The binder covered a patch of Bacillales thioredoxin made up of an exposed stretch of β-strand, the largely hydrophobic face of the C-terminal helix and nearby loops, with charged side chains scattered among them. It was a helical minibinder of 90 residues that met this surface mainly through its third and fourth helices and the loop between them.

Target sequence: MQEYVELTELLTDIEGHPLSLLFIKTANCGVCDVTYVRTVELLKQYPQVKSMVASMEKMPNLSGEFLVFTAPAILLFMDGKEVFRQARFVSFDKLENVLKLTVDAT

Starting binder: MNEFERLVRRQIRVLERMGRGRTRSAMREARRVMRRITRVYRESPLKRRLRKLYRLTFALTLYLENTDEPTLPVFRRQMRDIERAFRRVF

Folding the sequences together gives this model.
Amino acid sequence: MQEYVELTELLTDIEGHPLSLLFIKTANCGVCDVTYVRTVELLKQYPQVKSMVASMEKMPNLSGEFLVFTAPAILLFMDGKEVFRQARFVSFDKLENVLKLTVDAT
Amino acid sequence: MNEFERLVRRQIRVLERMGRGRTRSAMREARRVMRRITRVYRESPLKRRLRKLYRLTFALTLYLENTDEPTLPVFRRQMRDIERAFRRVF
Repeated sequence: MQEYVELTELLTDIEGHPLSLLFIKTANCGVCDVTYVRTVELLKQYPQVKSMVASMEKMPNLSGEFLVFTAPAILLFMDGKEVFRQARFVSFDKLENVLKLTVDAT
Repeated sequence: MNEFERLVRRQIRVLERMGRGRTRSAMREARRVMRRITRVYRESPLKRRLRKLYRLTFALTLYLENTDEPTLPVFRRQMRDIERAFRRVF
């Protein structure tokens, strides 16, 4: 995944891709690390998805922009519009189902 | 064209209800209506004209169906976008 530290660049790329995934993490978070690896593995099947990662510590305005206050969090966007989010406990079955639906709509 | 317009107008009402509280019956209706919208869209000769409205309606439907804790700012912004796109087409 591409790492972002500037909100403006992150928002530009969300708007610039038909399908994008934002992974939000914190430092020293074992659940974030495990969830990240599983997300990367899943996204190998969906190369059309622009994958992005941001750290709450490195981008302090991230939480206010997306209203995300716990990590890990996964947000999906279609044409820059948020279509899905999960925080803390990620269901990869739900995530993949929504990914399939968004790809079919593209 | 009249069928697509009717279904999207119906879906806007369902999505508005879901913004006030996502009941199981409203979620079932949103899913059912969205499947019909998708079928009519895919068979339409006017896909390019309808594409933006279709994708916006699809996006908010997905958001409300699949997001554990949807936020009011996201809902309000996306409803405004749908209504604006609807008026441009119809």

Every structure and every effect on binding described here was computed rather than measured. Each design was built on the best one so far, the baseline, and compared with it. All substitutions were in the binder.

## Design 1: Val74→Tyr

The Val74→Tyr variant was predicted to bind less avidly than the baseline, so valine stayed. In helix 4, Val74 had rested against target Glu82. Tyrosine kept that contact and added a hydrogen bond to the same residue's backbone, but binder Gln78 lost its own bond there. The binder's loop also lost two contacts, the Asp68 salt bridge to target Lys94 and the Thr71 packing against target Leu67. The larger ring may have nudged its neighbors out of place.

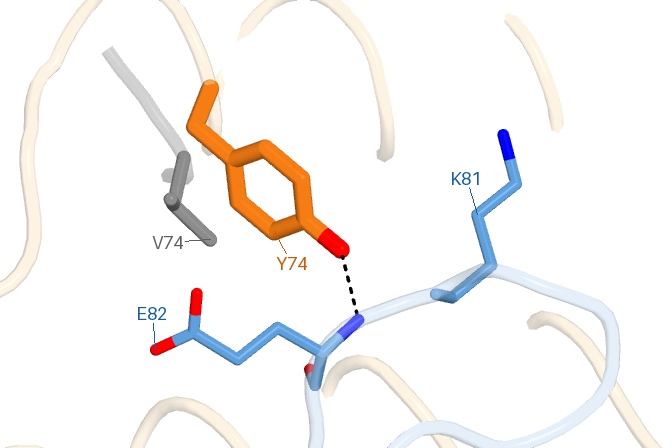
Val74→Tyr beside target Lys81 and Glu82, with the old side chain in gray, the new one in orange and target residues in blue. In every panel, a dashed line is a polar contact in that particular model; some don't hold up in repeat predictions, and the text doesn't count them.

## Design 2: Arg55→Asn and Leu62→Trp

The variant with Arg55→Asn and Leu62→Trp, both in helix 3, bound far worse in the prediction and was dropped. Arg55 had formed a salt bridge with target Asp79, touched target Met78 and hydrogen-bonded to the backbone of target Ala105. Leu62 had sat against target Val83 and Leu101. The variant could not be placed reliably on the target, leaving no new contacts to interpret and no way to divide the blame from this design alone.

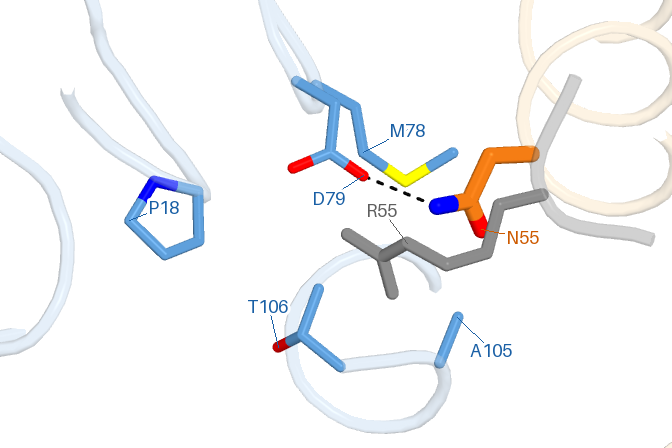
Arg55→Asn, shown with target Met78, Asp79 and Ala105.

## Design 3: Leu62→Trp

Predicted binding after Leu62→Trp alone was sharply reduced, and leucine was retained. Tryptophan still touched target Leu101 but no longer target Val83. Binder Phe58 picked up target Thr102, while binder Asp68 lost its salt bridge. The indole was probably too bulky for a hydrophobic site that suited leucine. This substitution could have accounted for the previous result, although that did not show Arg55→Asn to be harmless.

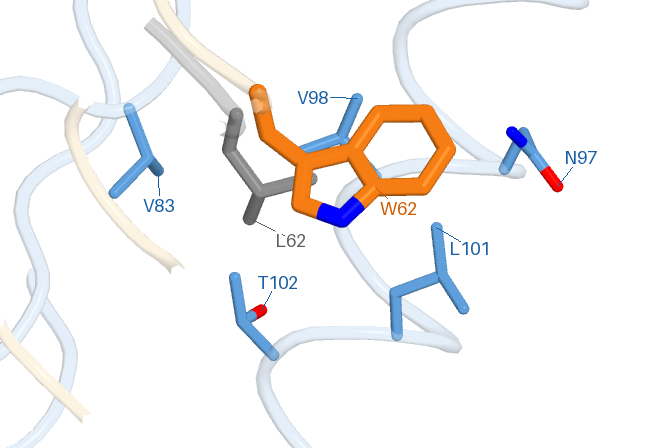
Leu62→Trp, shown with target Val83, Val98, Leu101 and Thr102.

## Design 4: Tyr63→Val

Introducing Tyr63→Val in helix 3 lowered computed binding, so the baseline stood. Both residues packed against target Glu82 and Val83 and made a backbone-to-backbone hydrogen bond with the latter, so the contacts did not explain the loss. Valine's smaller surface and its poorer fit to helical geometry were possible causes.

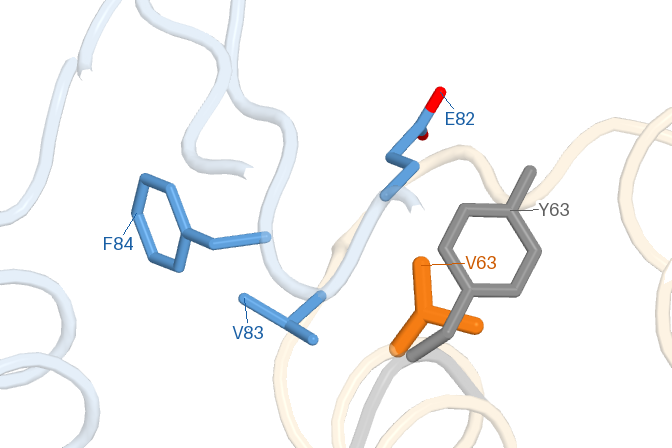
Tyr63→Val beside target Glu82, Val83 and Phe84.

## Design 5: Asn66→Tyr and Ala85→Glu

Given Asn66→Tyr and Ala85→Glu, the binder was expected to bind better, and this design became the baseline. In helix 3, Asn66 had touched target Phe84 and Val98. Tyrosine instead lay along the target's helix against Lys94, Asn97, Val98 and Leu101, a surface suited to a broad ring with a polar tip. Binder Arg55 also shifted its packing from target Met78 to Thr106.

Binder position 85, in helix 4, made no lasting target contact as either residue. Tyrosine was therefore the likelier contributor, but neither substitution was tested alone.

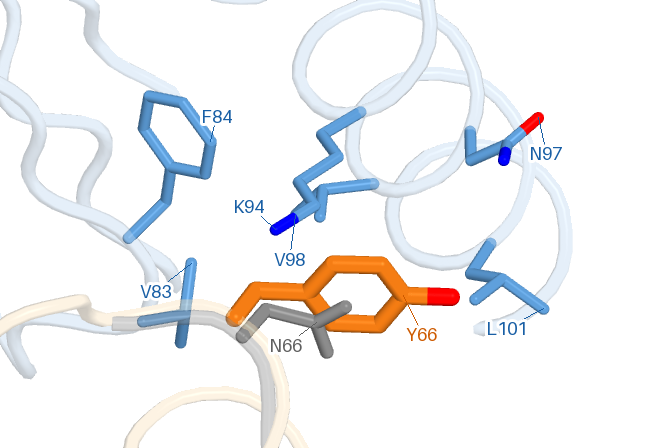
Asn66→Tyr among target Phe84, Lys94, Asn97, Val98 and Leu101.

## Design 6: Thr71→Trp

When Thr71→Trp was modeled, the complex was destabilized, and the substitution was set aside. In the loop between helices 3 and 4, tryptophan touched target Leu67 just as threonine had, gaining no new partner for its extra bulk. Binder Thr67 lost its packing and its hydrogen bond with target Arg85, and binder Arg55 moved back from target Thr106 to Met78. The rigid indole may have been awkward for the loop to accommodate.

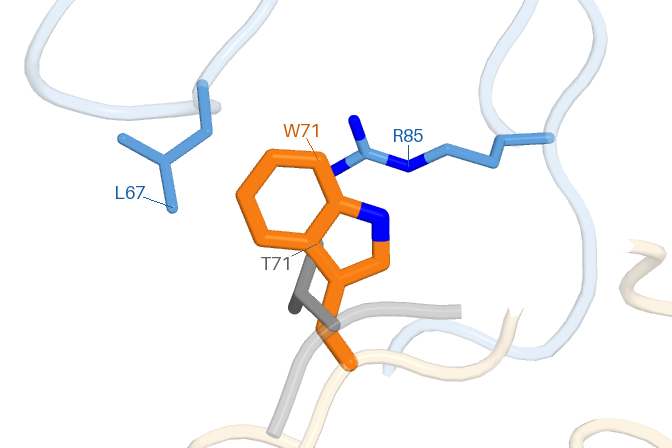
Thr71→Trp beside target Leu67 and Arg85.

## Design 7: Phe58→Trp and Asp81→Arg

The variant carrying Phe58→Trp and Asp81→Arg was predicted to bind far less avidly than the baseline and was discarded. In helix 3, Phe58 had contacted target Met78, Leu101 and Ala105, and tryptophan lost the leucine contact. In helix 4, Asp81 had formed a salt bridge with target Lys81, whereas arginine put a positive charge against that lysine. The hydrogen bonds from binder Tyr63 and Thr67 to the target's backbone also disappeared. Charge repulsion and crowding were both plausible causes, and the pairing left them unseparated.

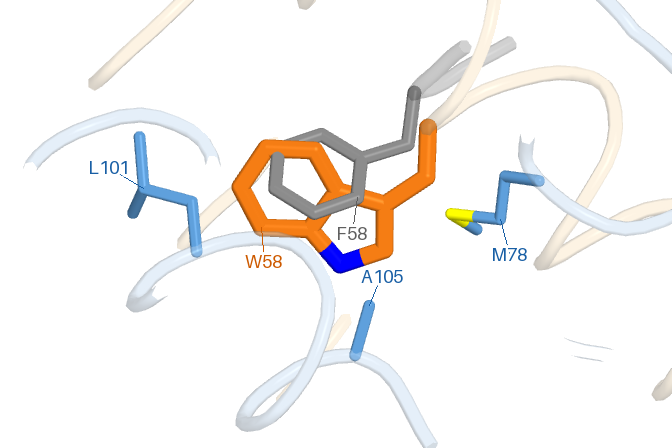
Phe58→Trp, shown with target Met78, Leu101 and Ala105.

## Design 8: Thr71→Leu

The Thr71→Leu variant bound better in the model and was carried forward. Leucine kept the contact with target Leu67 and also reached target Arg85, while binder Tyr66 gained target Phe84. A medium-sized hydrophobic side chain presumably bridged the target's leucine and the aliphatic stem of its arginine, which neither threonine nor tryptophan had done. Binder Thr67 lost its contacts with target Arg85 here too, so that loss alone could not explain the tryptophan result.

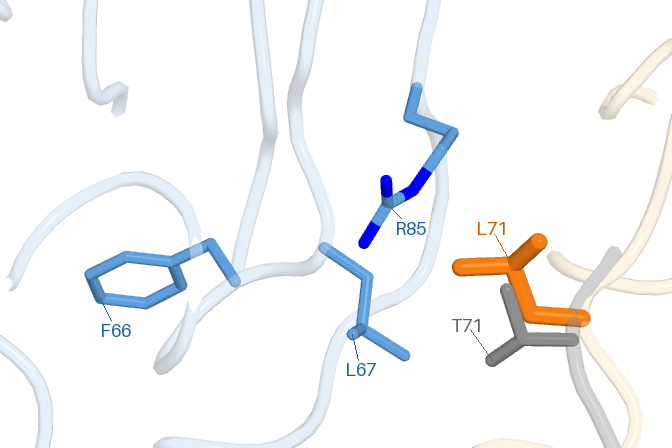
Thr71→Leu beside target Phe66, Leu67 and Arg85.

## Design 9: Arg55→Glu

Computed binding after Arg55→Glu was reduced, so arginine stayed. It had paired with target Asp79 and touched target Thr106. Glutamate leaned on target Met78 and brought a negative charge close to the aspartate. Trading attraction for repulsion probably outweighed two gains elsewhere, a hydrogen bond from binder Thr67 to the backbone of target Arg85 and a contact between binder Pro73 and target Leu67.

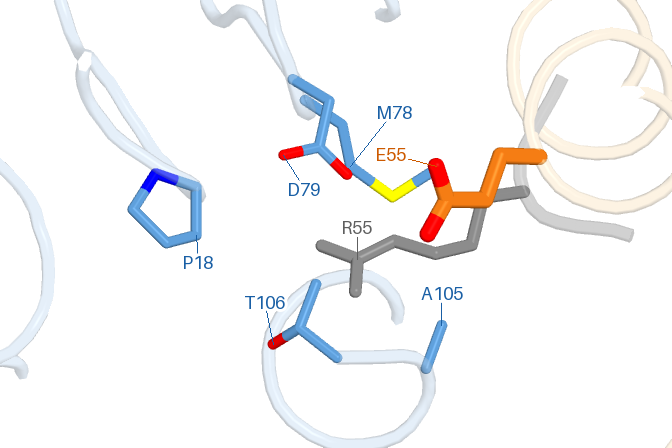
Arg55→Glu near target Met78, Asp79 and Thr106.

## Design 10: Arg55→Gln and Asp81→Val

Introducing Arg55→Gln and Asp81→Val lowered predicted binding, and neither was kept. The salt bridges to target Asp79 and Lys81 were both gone, with glutamine and valine only grazing the target. No like charges were introduced, which suggested that at least one of the two bridges was useful in its own right.

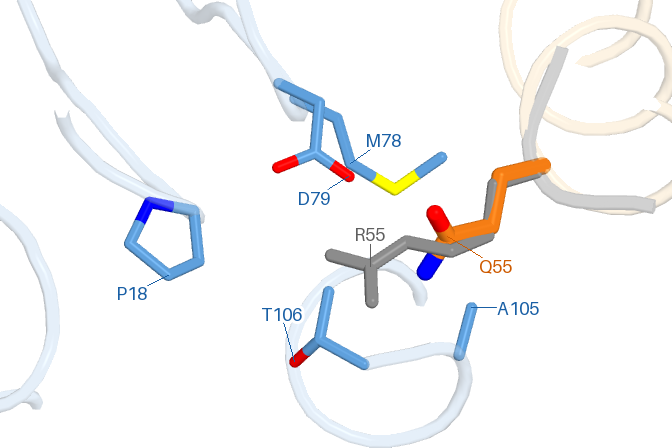
Arg55→Gln near target Met78, Asp79, Ala105 and Thr106.

## Design 11: Gln78→Arg

Given Gln78→Arg in helix 4, the binder was expected to bind much worse, and glutamine remained. Arginine preserved the hydrogen bond to the backbone of target Glu82, and the losses appeared elsewhere. Binder Tyr63 lost both its packing and its backbone hydrogen bond with target Val83, and binder Arg55 came off target Thr106. The longer, charged side chain may have pried the binder away from the strand.

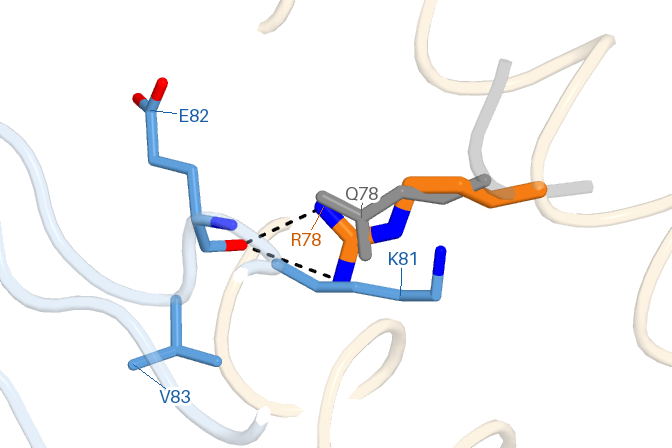
Gln78→Arg beside target Lys81, Glu82 and Val83.

## Design 12: Phe58→Leu

When Phe58→Leu was modeled, the complex was stabilized, making this the new baseline. Leucine kept only target Met78, giving up target Leu101 and Ala105. Binder Tyr66 exchanged target Leu101 for Lys94 and Asn97, and binder Thr67 regained its hydrogen bond to the backbone of target Arg85. Meanwhile, binder Leu62 lost target Val83, and binder Arg42 lost a hydrogen bond to the backbone of target Asp104.

These mixed changes offered no simple explanation. One reading was that a smaller side chain let helix 3 and the following loop settle more comfortably.

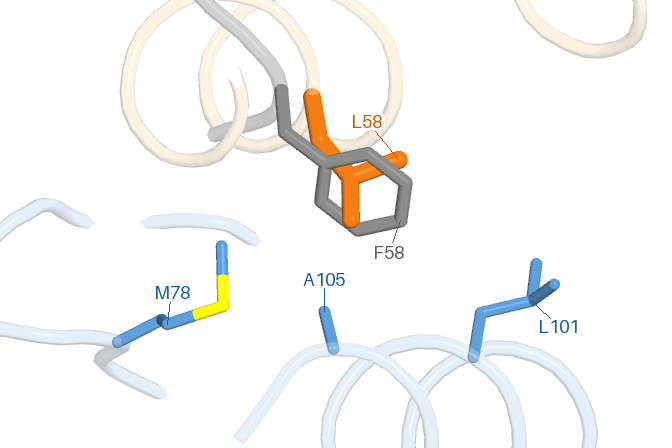
Phe58→Leu, shown with target Met78, Leu101 and Ala105.

## Design 13: Leu46→Gln

The Leu46→Gln variant was predicted to bind about as well as the baseline and was not adopted. Neither side chain at this loop position had a persistent contact with the target, which fitted the outcome. Binder Arg77 no longer sat close to the like-charged target Lys81, but with no evident benefit.

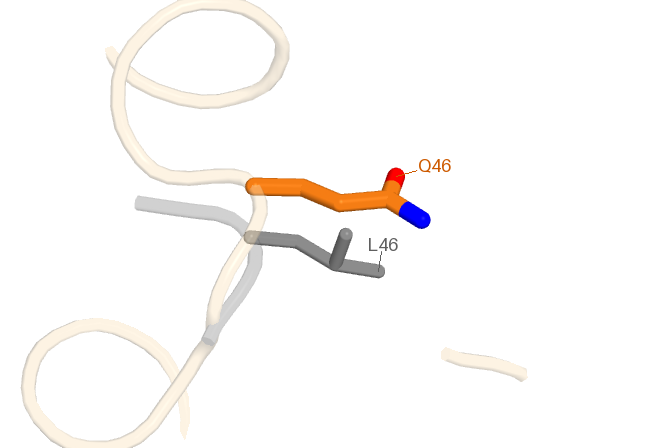
Leu46→Gln, with no target residue near enough to be shown.

## Design 14: Tyr63→His and Leu71→Lys

The variant with Tyr63→His and Leu71→Lys bound about equally well in the prediction, so the baseline was unchanged. Histidine kept tyrosine's contacts and added a hydrogen bond to the backbone of target Glu82. Lysine still lay against target Leu67 and Arg85, presumably through its aliphatic stem, but placed a positive charge near that arginine.

Binder Asp68 gained a backbone hydrogen bond with target Arg85, and binder Pro73 and Val74 picked up target Leu67 and Glu82, respectively. Gains and repulsion may have canceled, or each substitution may have been nearly neutral.

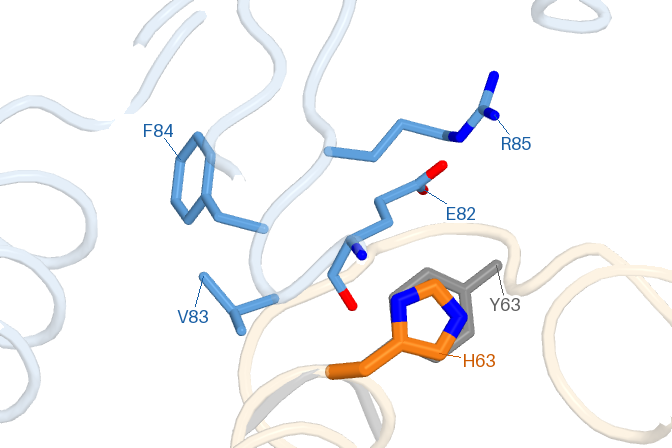
Tyr63→His beside target Glu82, Val83, Phe84 and Arg85.

## Design 15: Arg55→Glu with Leu58 present

Predicted binding after Arg55→Glu on this baseline was greatly reduced, and arginine was again retained. The salt bridge to target Asp79 and the contact with target Thr106 gave way to a pairing of negative charges, although binder Tyr66 regained target Leu101. Unlike in design 9, glutamate did not pack against target Met78, which may partly explain the larger penalty.

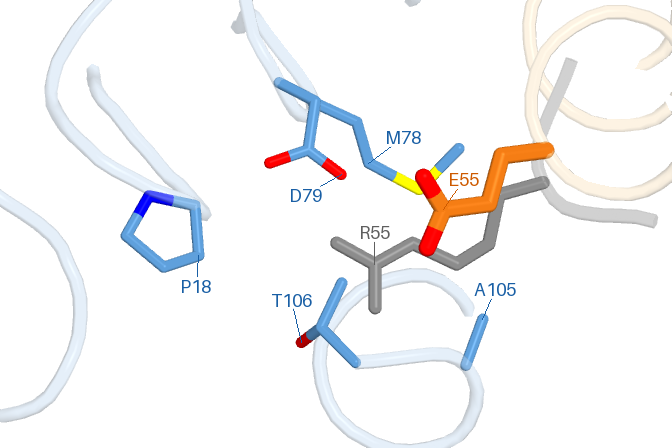
Arg55→Glu, shown with target Met78, Asp79 and Thr106.

## Design 16: Val14→Ile

Introducing Val14→Ile left computed binding essentially intact, and the substitution was not carried forward. Neither residue at this helix 1 position engaged the target consistently, so one extra carbon probably had little to act on.

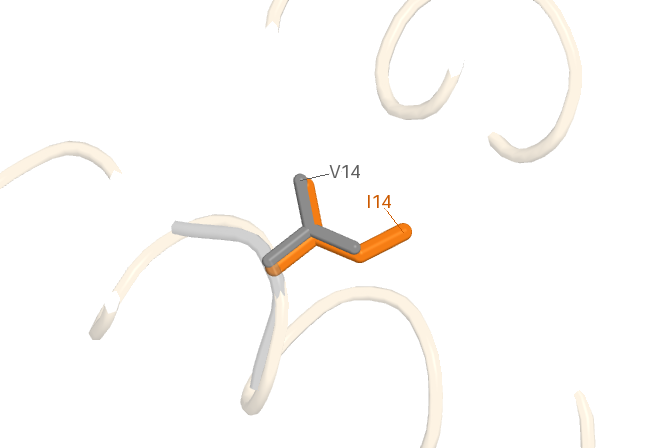
Val14→Ile, with no target residue within drawing range.

## The best design and what the target favored

The best design was design 12, which carried Phe58→Leu, Asn66→Tyr, Thr71→Leu and Ala85→Glu. It was predicted to bind far better than the starting binder, and its interface was modeled with confidence.

Final binder: MNEFERLVRRQIRVLERMGRGRTRSAMREARRVMRRITRVYRESPLKRRLRKLYRLTLALTLYLEYTDEPLLPVFRRQMRDIEREFRRVF

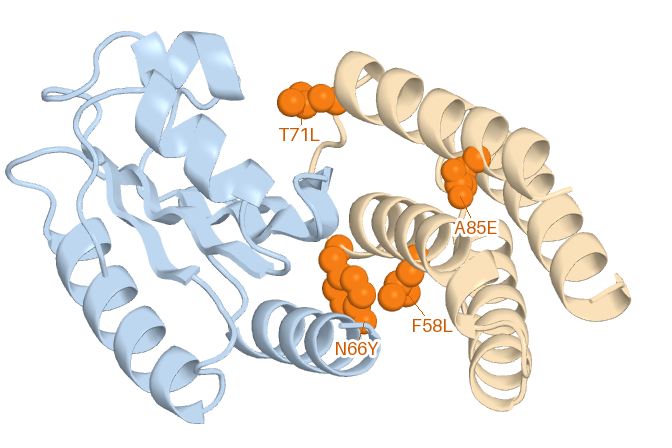
The whole final complex, with the target in pale blue, the binder in pale orange and side chains that differ from the start as orange spheres.

The predictions favored moderately sized hydrophobic side chains, with leucines at binder positions 58, 62 and 71 facing target Met78, Leu101 and the Leu67 and Arg85 pair, respectively. They also favored Tyr66 against the target's helix, though it was only introduced together with Glu85. Along the target's strand, binder Tyr63, Thr67 and Gln78 supplied hydrogen bonds to the backbone, and position 63 appeared to prefer an aromatic ring to valine. Complementary charges completed the interface, with binder Arg55 opposite target Asp79 and, on evidence from paired substitutions only, binder Asp81 opposite target Lys81.

The predictions argued against excess bulk, namely tryptophan at binder positions 62, 71 and possibly 58, tyrosine at 74 and arginine at 78. They also disfavored designs that reversed or removed the two salt bridges, while single substitutions away from the interface made little difference.